Interviewer: The target is an RNA pyrophosphohydrolase from Planococcaceae: MMVELRKKVLAYITRGDGPDQQLLVYTMKDHPESGVQVPGGTIDRGELLMDALYREIEEETGILKDDLVLIGKLAKNTYFPRHRDRKYERTIFQLEYKGDGPDQWEHTVTGEGKDQGLELEIRWMRLSDIPDLAEKQDMAIDAL

The starting design is an antibody Fv: VH: QITLKESGPTLVKPTQTLTLTCTVSGFSLTSYFVHWIRQPPGKALEWLGVIFTNGNTDYNAAFMSRLTITKDNSKNQVVLTMNNMDPVDTATYYCARYNHFIGELEYWGQGTLVTVSS VL: DIQMTQSPSSLSASVGDRVTITCKASQDINWDLAWYQQKPGKAPKLLIYKADNRLTGVPDRFSGSGYGTDFTFTISSLQPEDIATYFCQQSSKRPATFGQGTKLEIK

Here is the predicted structure of the unmutated complex.
């Protein structure tokens, strides 16, 4: 039996250094049950991994590639969704934020997908304050 | 308990304007998108449009010239208005709530049949 | 718009049979494919989302598979209560579009 593999990307966008280093996270407006998340999503067929990374960041946060410096790949992890014998492969990248944007903002998801129009609340959170993230998105936090 | 219920006229004459109201319960319109879908008798479902939490909309291009979706968050109502009805617009009309975790329309109203006939 | 072509348009099978319905998208939709059951006079009921995930409360005999453009819906052992029309729907891009349906009857 072949387990179907789905490929995803996550972005750990950081700023600052040392004990004050922060991670960019979001929540869905008025949806506490969705939990705290980092930018990411599914890689489209034929799409390069890095193109998917920057596309998802822009769609979900509004942050442009020019405001980011790729630091590197932190992990490639396998994740099994609840109730399914399906395998997700997540590639997690660290990027450093070099822009001068606000410390928190609201963003409407852009792009052409089914989530276009969702409202997100985006903010910086100190690494020491990061809760468990939705869908085990925090698996590579220790690698920062 | 999450419910949606469509209400409005069941018979409309050609060229008239249809107005349908979707009354929701068990969730807030400030937190969830609501979609409108119709099904002509014996035919496939057709997506009409969506109203977002902030009140903006996205319409199927095939209907956008005569379709308007609005809402009143405090009254828990989403309103569909479709101008210039024609017998081909005879269908059961549904409203449905989008679930962003699963990415699909999880909860549907019972639907209301609208007949367009002289 | 993305066209969804469903096959067959109707199907007759016996209780206990394995039933397979296919759905083809006119362009790549990744896994953004849902399957619905609709009984006469009722609203569609969502069974499967993201191609192969059963909604909570949906019996194990219902399953889905596929990726890209070709998708399959299976009832592993048909039950009398499964008489309905079944639809696929893509949700990759708006407007959402639906297959024309497969009417399933028990012989």
């Amino acid at each position: 039996m072949m387990v179907e593999l789905r490929k995803k990307v996550l972005a750990y966008i950081t700023r600052g250094d040392g004990p004050d280093q922060q991670l960019l996270v979001y929540t869905m407006k008025d949806h506490p049950e969705s939990g705290v998340q980092v930018p990411g999503g599914t890689i489209d067929r034929g799409e390069l991994l890095m193109d998917a990374l920057y596309r998802e960041i822009e769609e979900e946060t509004g942050i442009l590639k020019d405001d980011l410096v790729l630091i590197g790949k932190l992990a490639k992890n396998t994740y099994f969704p609840r109730h399914r014998d399906r395998k997700y492969e997540r590639t997690i990248f660290q990027l450093e934020y070099k822009g001068d944007g606000p410390d928190q903002w609201e963003h409407t998801v852009t792009g052409e997908g089914k989530d276009q129009g969702l409202e997100l609340e985006i903010r910086w959170m100190r690494l020491s304050d990061i809760p468990d993230l939705a869908e085990k998105q925090d698996m590579a936090i220790d690698a920062l | 308990q999450i419910t949606l219920k469509e209400s409005g006229p069941t018979l409309v004459k050609p060229t008239q304007t249809l107005t349908l109201t979707c009354t929701v319960s068990g969730f807030s319109l400030t937190s969830y998108f609501v979609h409108w879908i119709r099904q002509p008798p014996g035919k496939a479902l057709e997506w009409l449009g969506v109203i977002f939490t902030n009140g903006n909309t996205d319409y199927n291009a095939a209907f956008m010239s005569r379709l308007t979706i609005t809402k009143d968050n405090s009254k828990n109502q989403v309103v569909l208005t479709m101008n210039n009805m024609d017998p081909v617009d005879t269908a059961t009309y549904y409203c449905a709530r989008y679930n962003h975790f699963i990415g699909e329309l999880e909860y549907w109203g019972q639907g209301t049949l609208v007949t367009v006939s002289s | 718009d993305i066209q969804m072509t469903q096959s067959p348009s109707s199907l007759s099978a016996s209780v206990g049979d394995r039933v397979t319905i296919t759905c083809k998208a006119s362009q790549d939709i990744n896994w953004d494919l849902a399957w619905y059951q609709q009984k006469p006079g009722k609203a569609p009921k969502l069974l499967i989302y993201k191609a192969d995930n059963r909604l909570t409360g949906v019996p194990d005999r219902f399953s889905g598979s596929g990726y890209g453009t070709d998708f399959t819906f299976t009832i592993s052992s048909l039950q009398p209560e499964d008489i309905a029309t079944y639809f696929c729907q893509q949700s990759s891009k708006r407007p959402a579009t639906f297959g024309q349906g497969t009417k399933l009857e028990i012989k």

How does it sit?

Designer: VH meets the target around His31 and along Lys114 to Glu119. VL sets charged side chains against the target's Arg6, Arg45, Arg86, Glu112 and Lys114. All structures and binding changes here are computed, not measured. Antibody residues carry a VH or VL label, with sequential numbering along each chain.

Interviewer: VH Tyr98, in CDR-H3, hydrogen-bonds to the target's Asp115 and Lys114 backbone. What does VH Y98R do?

Designer: Predicted binding is greatly reduced, and no reliable pose emerges. Arginine might suit Asp115, but it probably cannot reproduce the ring's fit beside the positive Lys114.

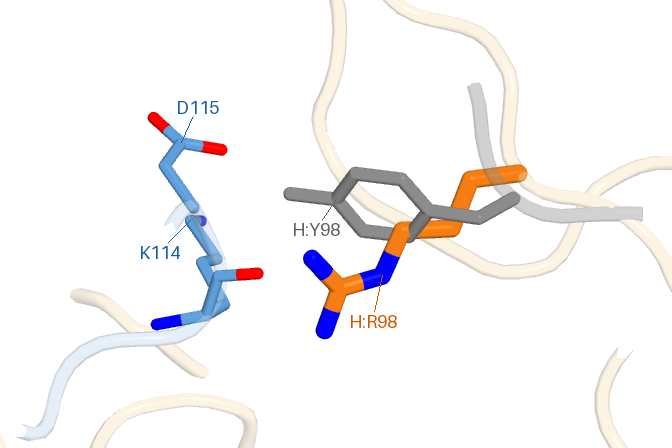
VH Y98R, overlaid on the parent's pose, with the old side chain gray, the new one orange, and target Lys114 and Asp115 blue. Dashes in these pictures mark polar contacts in a single prediction; the discussion ignores those that don't recur across predictions.

Interviewer: VL Asn53 grazes target Arg84, and VL Lys93 forms a salt bridge with target Glu112. What about VL N53S+K93D?

Designer: This mutant comes out behind in the prediction, without a dependable pose. An acid facing Glu112 could be repelled, though the two substitutions cannot be judged separately.

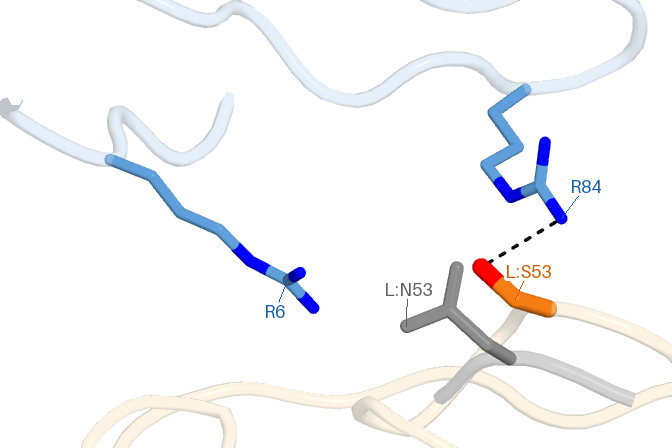
VL N53S, with target Arg6 and Arg84.

Interviewer: VH Asn54, in CDR-H2, lies against target Glu119 and hydrogen-bonds to it. How does VH N54Q fare?

Designer: Predicted binding is much weaker, and the antibody's placement is uncertain. Glutamine keeps the amide, so its extra length may be the difficulty.

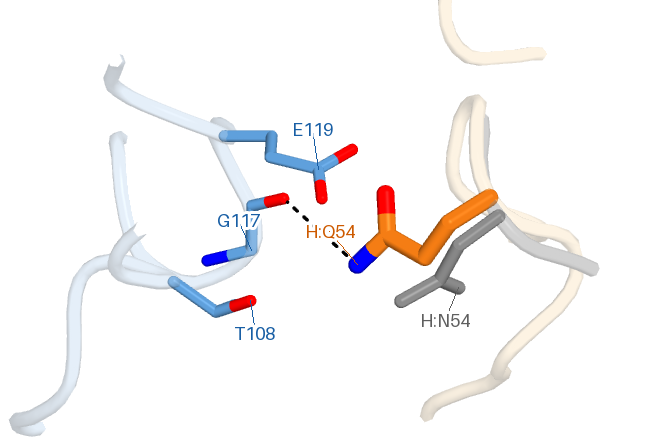
VH N54Q, with target Thr108, Gly117 and Glu119.

Interviewer: VL Trp31, in CDR-L1, hydrogen-bonds to target Glu4 and rests on Arg6 and Thr42. And VL W31E?

Designer: Predicted binding is improved, and this mutant becomes the parent for further substitutions. The glutamate keeps only the Arg6 contact, while VL Tyr67 shifts from target Arg45 to Arg6. An acid plausibly suits this basic patch better than a bulky ring.

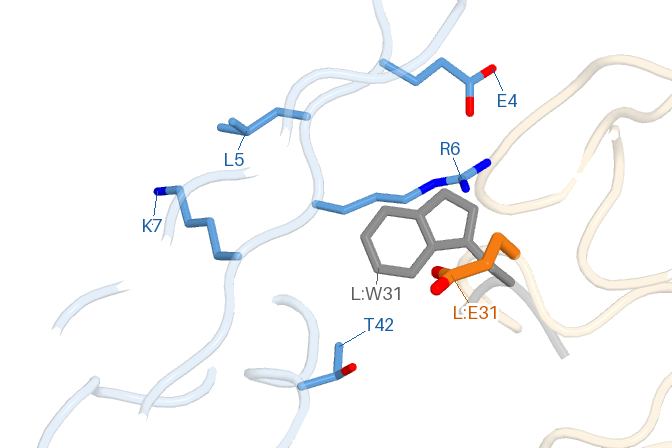
VL W31E, with target Glu4, Arg6 and Thr42.

Interviewer: VH Tyr32, in CDR-H1, leans on target His31. What happens with VH Y32M?

Designer: It falls far behind in the prediction. There is no trustworthy pose to inspect, but flexible methionine may be a poor replacement for a flat ring against histidine.

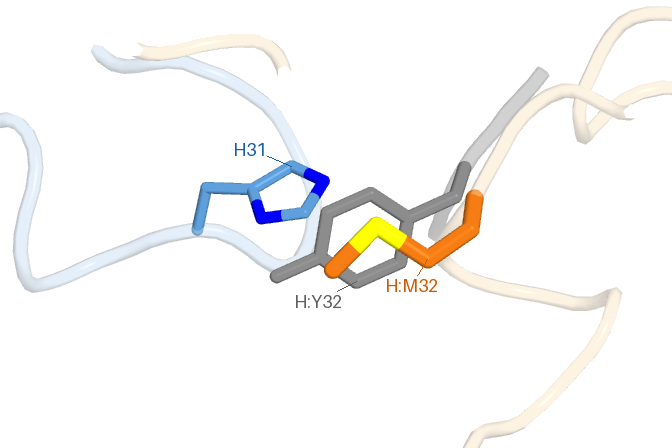
VH Y32M, with target His31.

Interviewer: VL Arg94, in CDR-L3, hydrogen-bonds to the target's backbone at Lys114 and Gln116, and to the Gln116 side chain. What of VL R94Y?

Designer: Predicted binding is sharply reduced, with no convincing placement. Tyrosine probably cannot replace arginine's fan of hydrogen-bond donors along this loop.

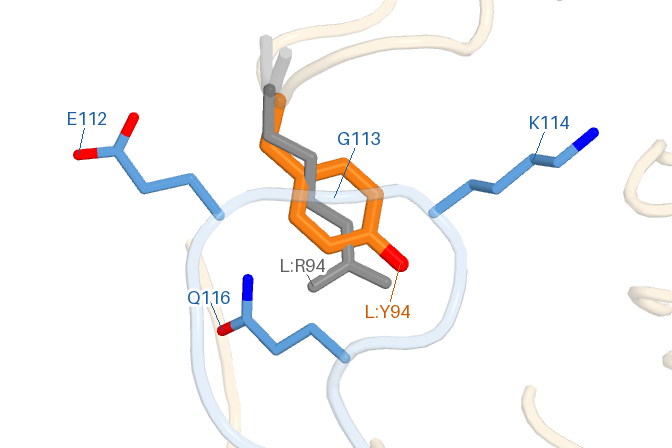
VL R94Y, with target Glu112, Gly113, Lys114 and Gln116.

Interviewer: VL Asn53, in CDR-L2, has no lasting target contact in this parent. What does VL N53T give?

Designer: It comes out ahead in the prediction and is carried forward. Threonine only brushes target Arg86, so the contacts do not explain the gain.

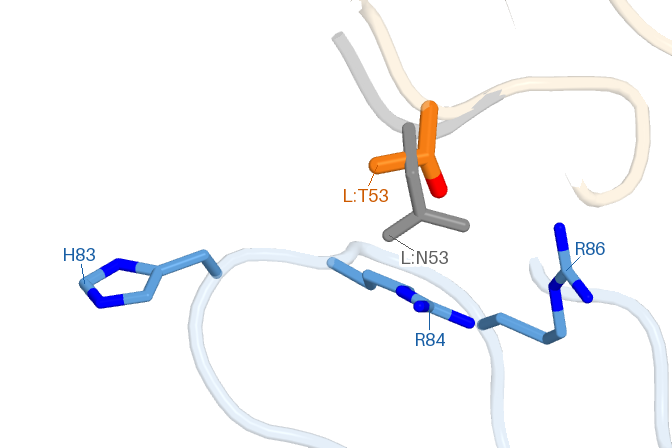
VL N53T, with target His83, Arg84 and Arg86.

Interviewer: VH Phe101 sits against target Glu33 and Ser34, while VL Ser92 skims target Glu112 to Lys114. How about VH F101R + VL S92K?

Designer: The modelled interface improves, making this the new parent. VH Arg101 only grazes Glu33 and Ser34, VL Lys92 forms a salt bridge with target Asp44, and VL Glu31 gains one with target Lys8. Better charge pairing is a likely reason, but neither substitution can be credited alone.

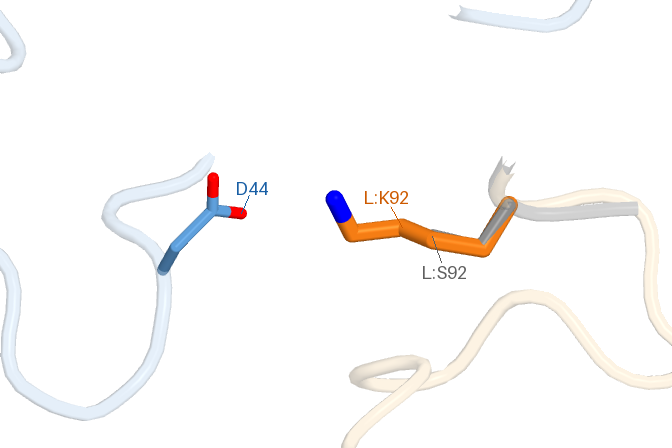
VL S92K, with target Asp44.

Interviewer: VL Glu31 now has salt bridges to target Arg6 and Lys8, and a hydrogen bond to Tyr88. What follows from VL E31T?

Designer: The modelled interface deteriorates severely. Threonine still touches Arg6 but loses those bonds. VL Asp28 and VL Asn30 also trade their bonds to the target's Arg45 and Asp44 side chains for backbone ones. The carboxylate seems to matter here, beyond simply being smaller than tryptophan.

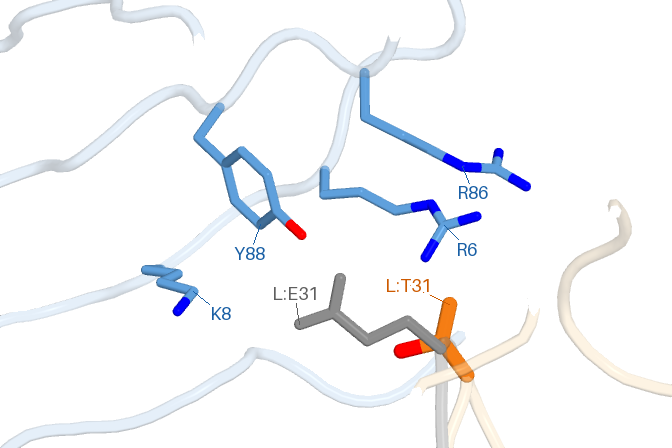
VL E31T, with target Arg6, Lys8, Arg86 and Tyr88.

Interviewer: VH Asp58 just reaches target Gln116. VL Asn30 touches target Thr42 and hydrogen-bonds to Asp44. And VH D58L + VL N30K?

Designer: Predicted binding is weaker. The leucine remains peripheral, while the lysine bonds to the Thr42 backbone and pairs with Asp44. However, target Arg6 loses its packing against VL Glu31 and its salt bridge to VL Asp52. Those losses may outweigh the gains, though either substitution could be responsible.

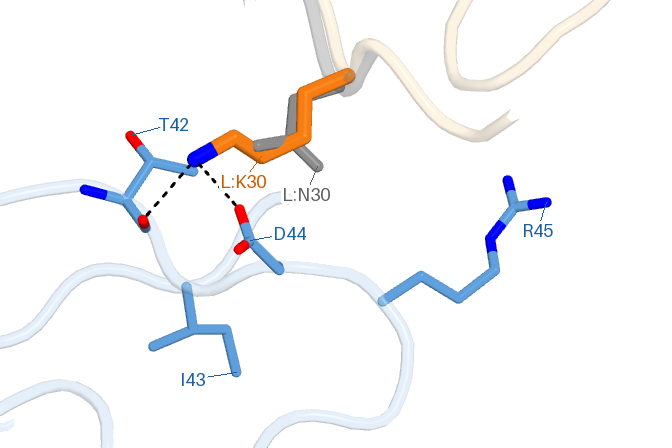
VL N30K, with target Thr42, Ile43, Asp44 and Arg45.

Interviewer: VH Phe52 covers target Gln116 and Gly117. VH His100 nestles among target Met28, His31 and Leu118 and hydrogen-bonds to Ser34. What does VH F52Y+H100S do?

Designer: It comes out behind in the prediction. Tyrosine keeps the phenylalanine's contacts, but serine retains only Leu118. That lost packing is a plausible cause, although the pair does not isolate it.

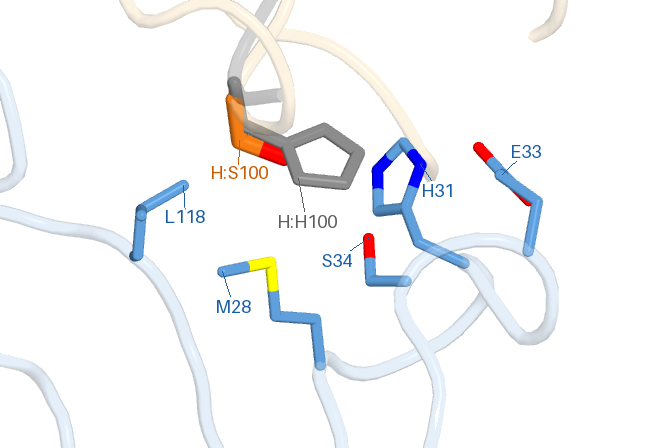
VH H100S, with target Met28, His31, Ser34 and Leu118.

Interviewer: VH Gly103, in CDR-H3, lightly touches target Lys114. How does VH G103E compare?

Designer: Predicted binding is reduced. The glutamate forms a salt bridge with Lys114 but also approaches target Asp115. That repulsion, or the loss of glycine's flexibility, may cost more than the bridge provides.

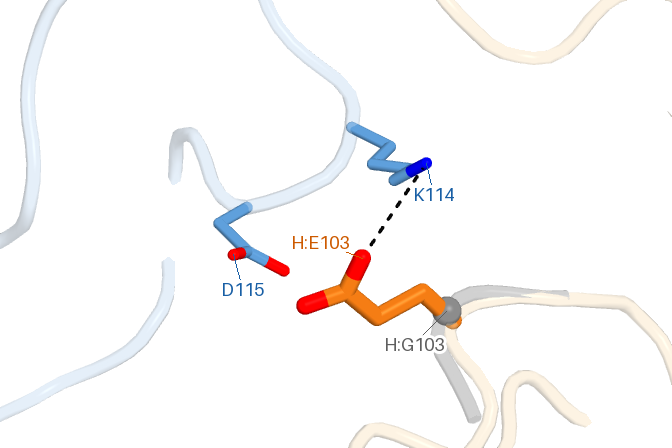
VH G103E, with target Lys114 and Asp115.

Interviewer: VH Phe33, in CDR-H1, lies over target Gly117 and Leu118. What about VH F33L?

Designer: Predicted binding is far weaker. Leucine keeps Leu118 but loses Gly117, and VH Tyr98 no longer presses against target Lys114. A broad, flat ring probably covers the backbone at glycine better than a branched chain does.

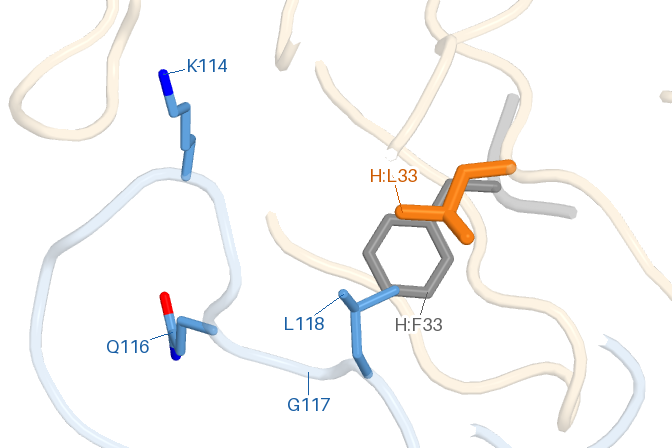
VH F33L, with target Lys114, Gln116, Gly117 and Leu118.

Interviewer: VH Phe52 still rests on target Gln116 and Gly117. What happens with VH F52H?

Designer: Predicted binding is stronger, and this mutant becomes the parent. Histidine stays against Gly117 and hydrogen-bonds to the Gln116 backbone. VH Phe33 now reaches Gln116 too, and the VL Gly66 backbone bonds to target Arg86. A compact polar ring seems to offer both packing and a partner for exposed backbone.

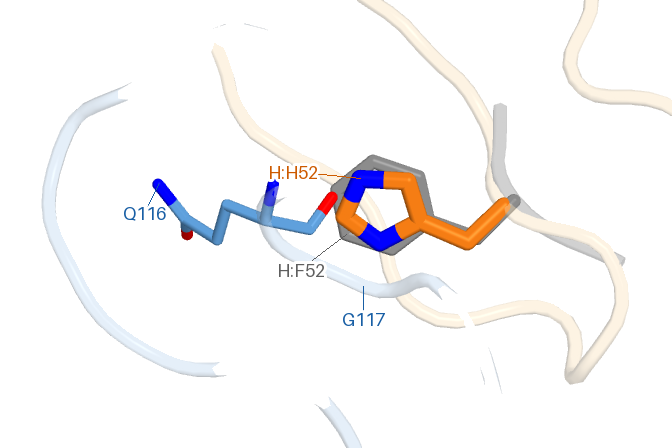
VH F52H, with target Gln116 and Gly117.

Interviewer: In this parent, VH Tyr98 lies along target Lys114 and hydrogen-bonds to Asp115. And VH Y98E?

Designer: The modelled interface deteriorates. Glutamate scarcely reaches Lys114, the Asp115 bond disappears, and VH Phe33 and VH His100 lose some packing. Since both charges fare poorly here, the site probably favors tyrosine's ring and hydroxyl.

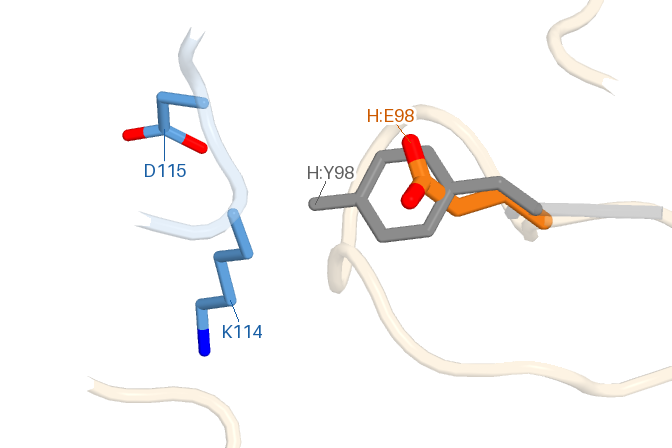
VH Y98E, with target Lys114 and Asp115.

Interviewer: VL Ser91, in CDR-L3, also contacts target Lys114. What does VL S91E give?

Designer: Predicted binding is essentially unchanged, so the parent stays. The contact persists and a backbone-to-backbone hydrogen bond to Lys114 appears. The new carboxylate makes no salt bridge, which may be why it adds little.

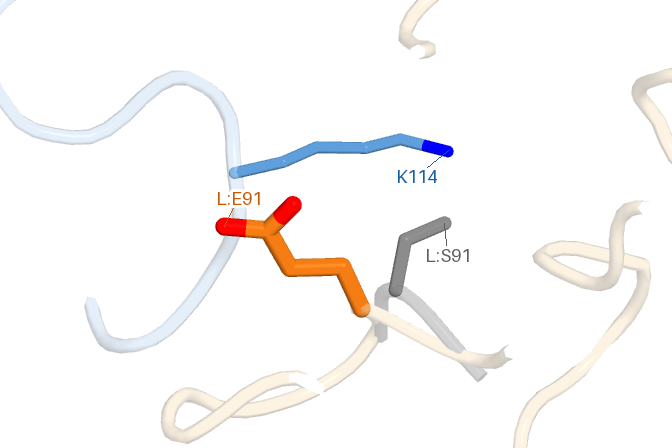
VL S91E, with target Lys114.

Interviewer: VH Asn54 now only skirts target Thr108 and Glu119. How does VH N54Y fare?

Designer: It comes out behind in the prediction. Tyrosine settles against Glu119, but VH Thr53 loses its hydrogen bond to that residue, and VH Phe33 loses its packing on target Gln116. As with glutamine, a larger side chain may disturb the loop's fit.

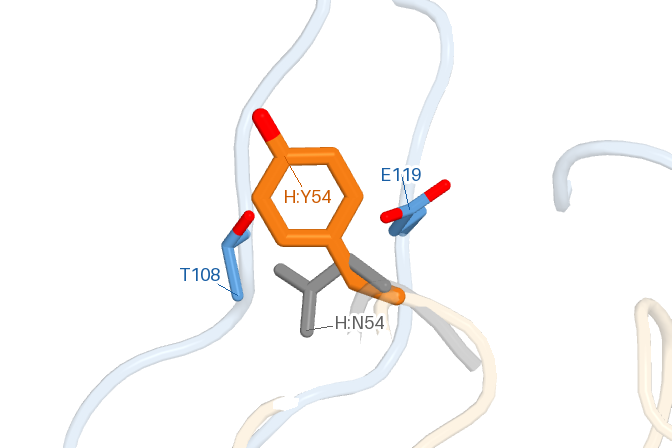
VH N54Y, with target Thr108 and Glu119.

Interviewer: Which design ranks highest overall?

Designer: The one combining VH F52H+F101R with VL W31E+N53T+S92K, whose modelled interface is confident and whose predicted binding is far stronger than the start's: VH: QITLKESGPTLVKPTQTLTLTCTVSGFSLTSYFVHWIRQPPGKALEWLGVIHTNGNTDYNAAFMSRLTITKDNSKNQVVLTMNNMDPVDTATYYCARYNHRIGELEYWGQGTLVTVSS VL: DIQMTQSPSSLSASVGDRVTITCKASQDINEDLAWYQQKPGKAPKLLIYKADTRLTGVPDRFSGSGYGTDFTFTISSLQPEDIATYFCQQSKKRPATFGQGTKLEIK

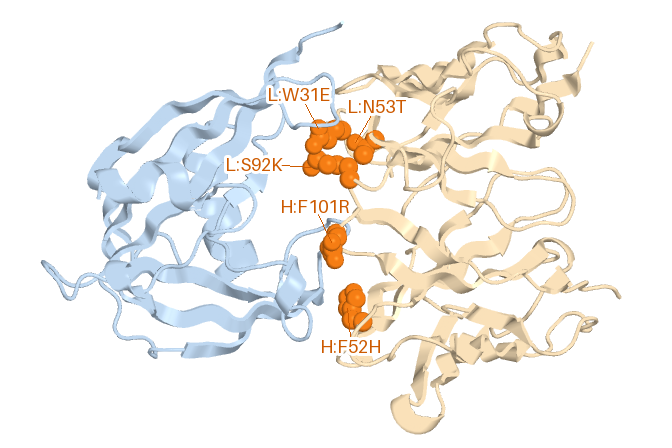
The final complex, with the target pale blue, the antibody pale orange, and side chains that differ from the start as orange spheres.

Interviewer: What does this target want from a binder?

Designer: Along the target's Lys114 to Leu118, the predictions favor rings and hydrogen-bond donors: phenylalanine at VH 33, histidine at VH 52, tyrosine at VH 98 and arginine at VL 94. Beside target His31 they favor the ring of VH Tyr32 and, less certainly, VH His100.

They also favor an acid at VL 31, near the target's Arg6 and Lys8, although in the final model its direct partner is target Tyr88. Lysines at VL 92 and VL 93 complement target Asp44 and Glu112, but the evidence for them, as for VH Arg101, comes from paired substitutions. Threonine is preferred at VL 53 for no clear structural reason.

The predictions argue against enlarging VH Asn54, replacing the rings at VH 32, 33 or 98 with nonaromatic side chains, and adding a salt bridge that brings like charges together or costs neighboring contacts.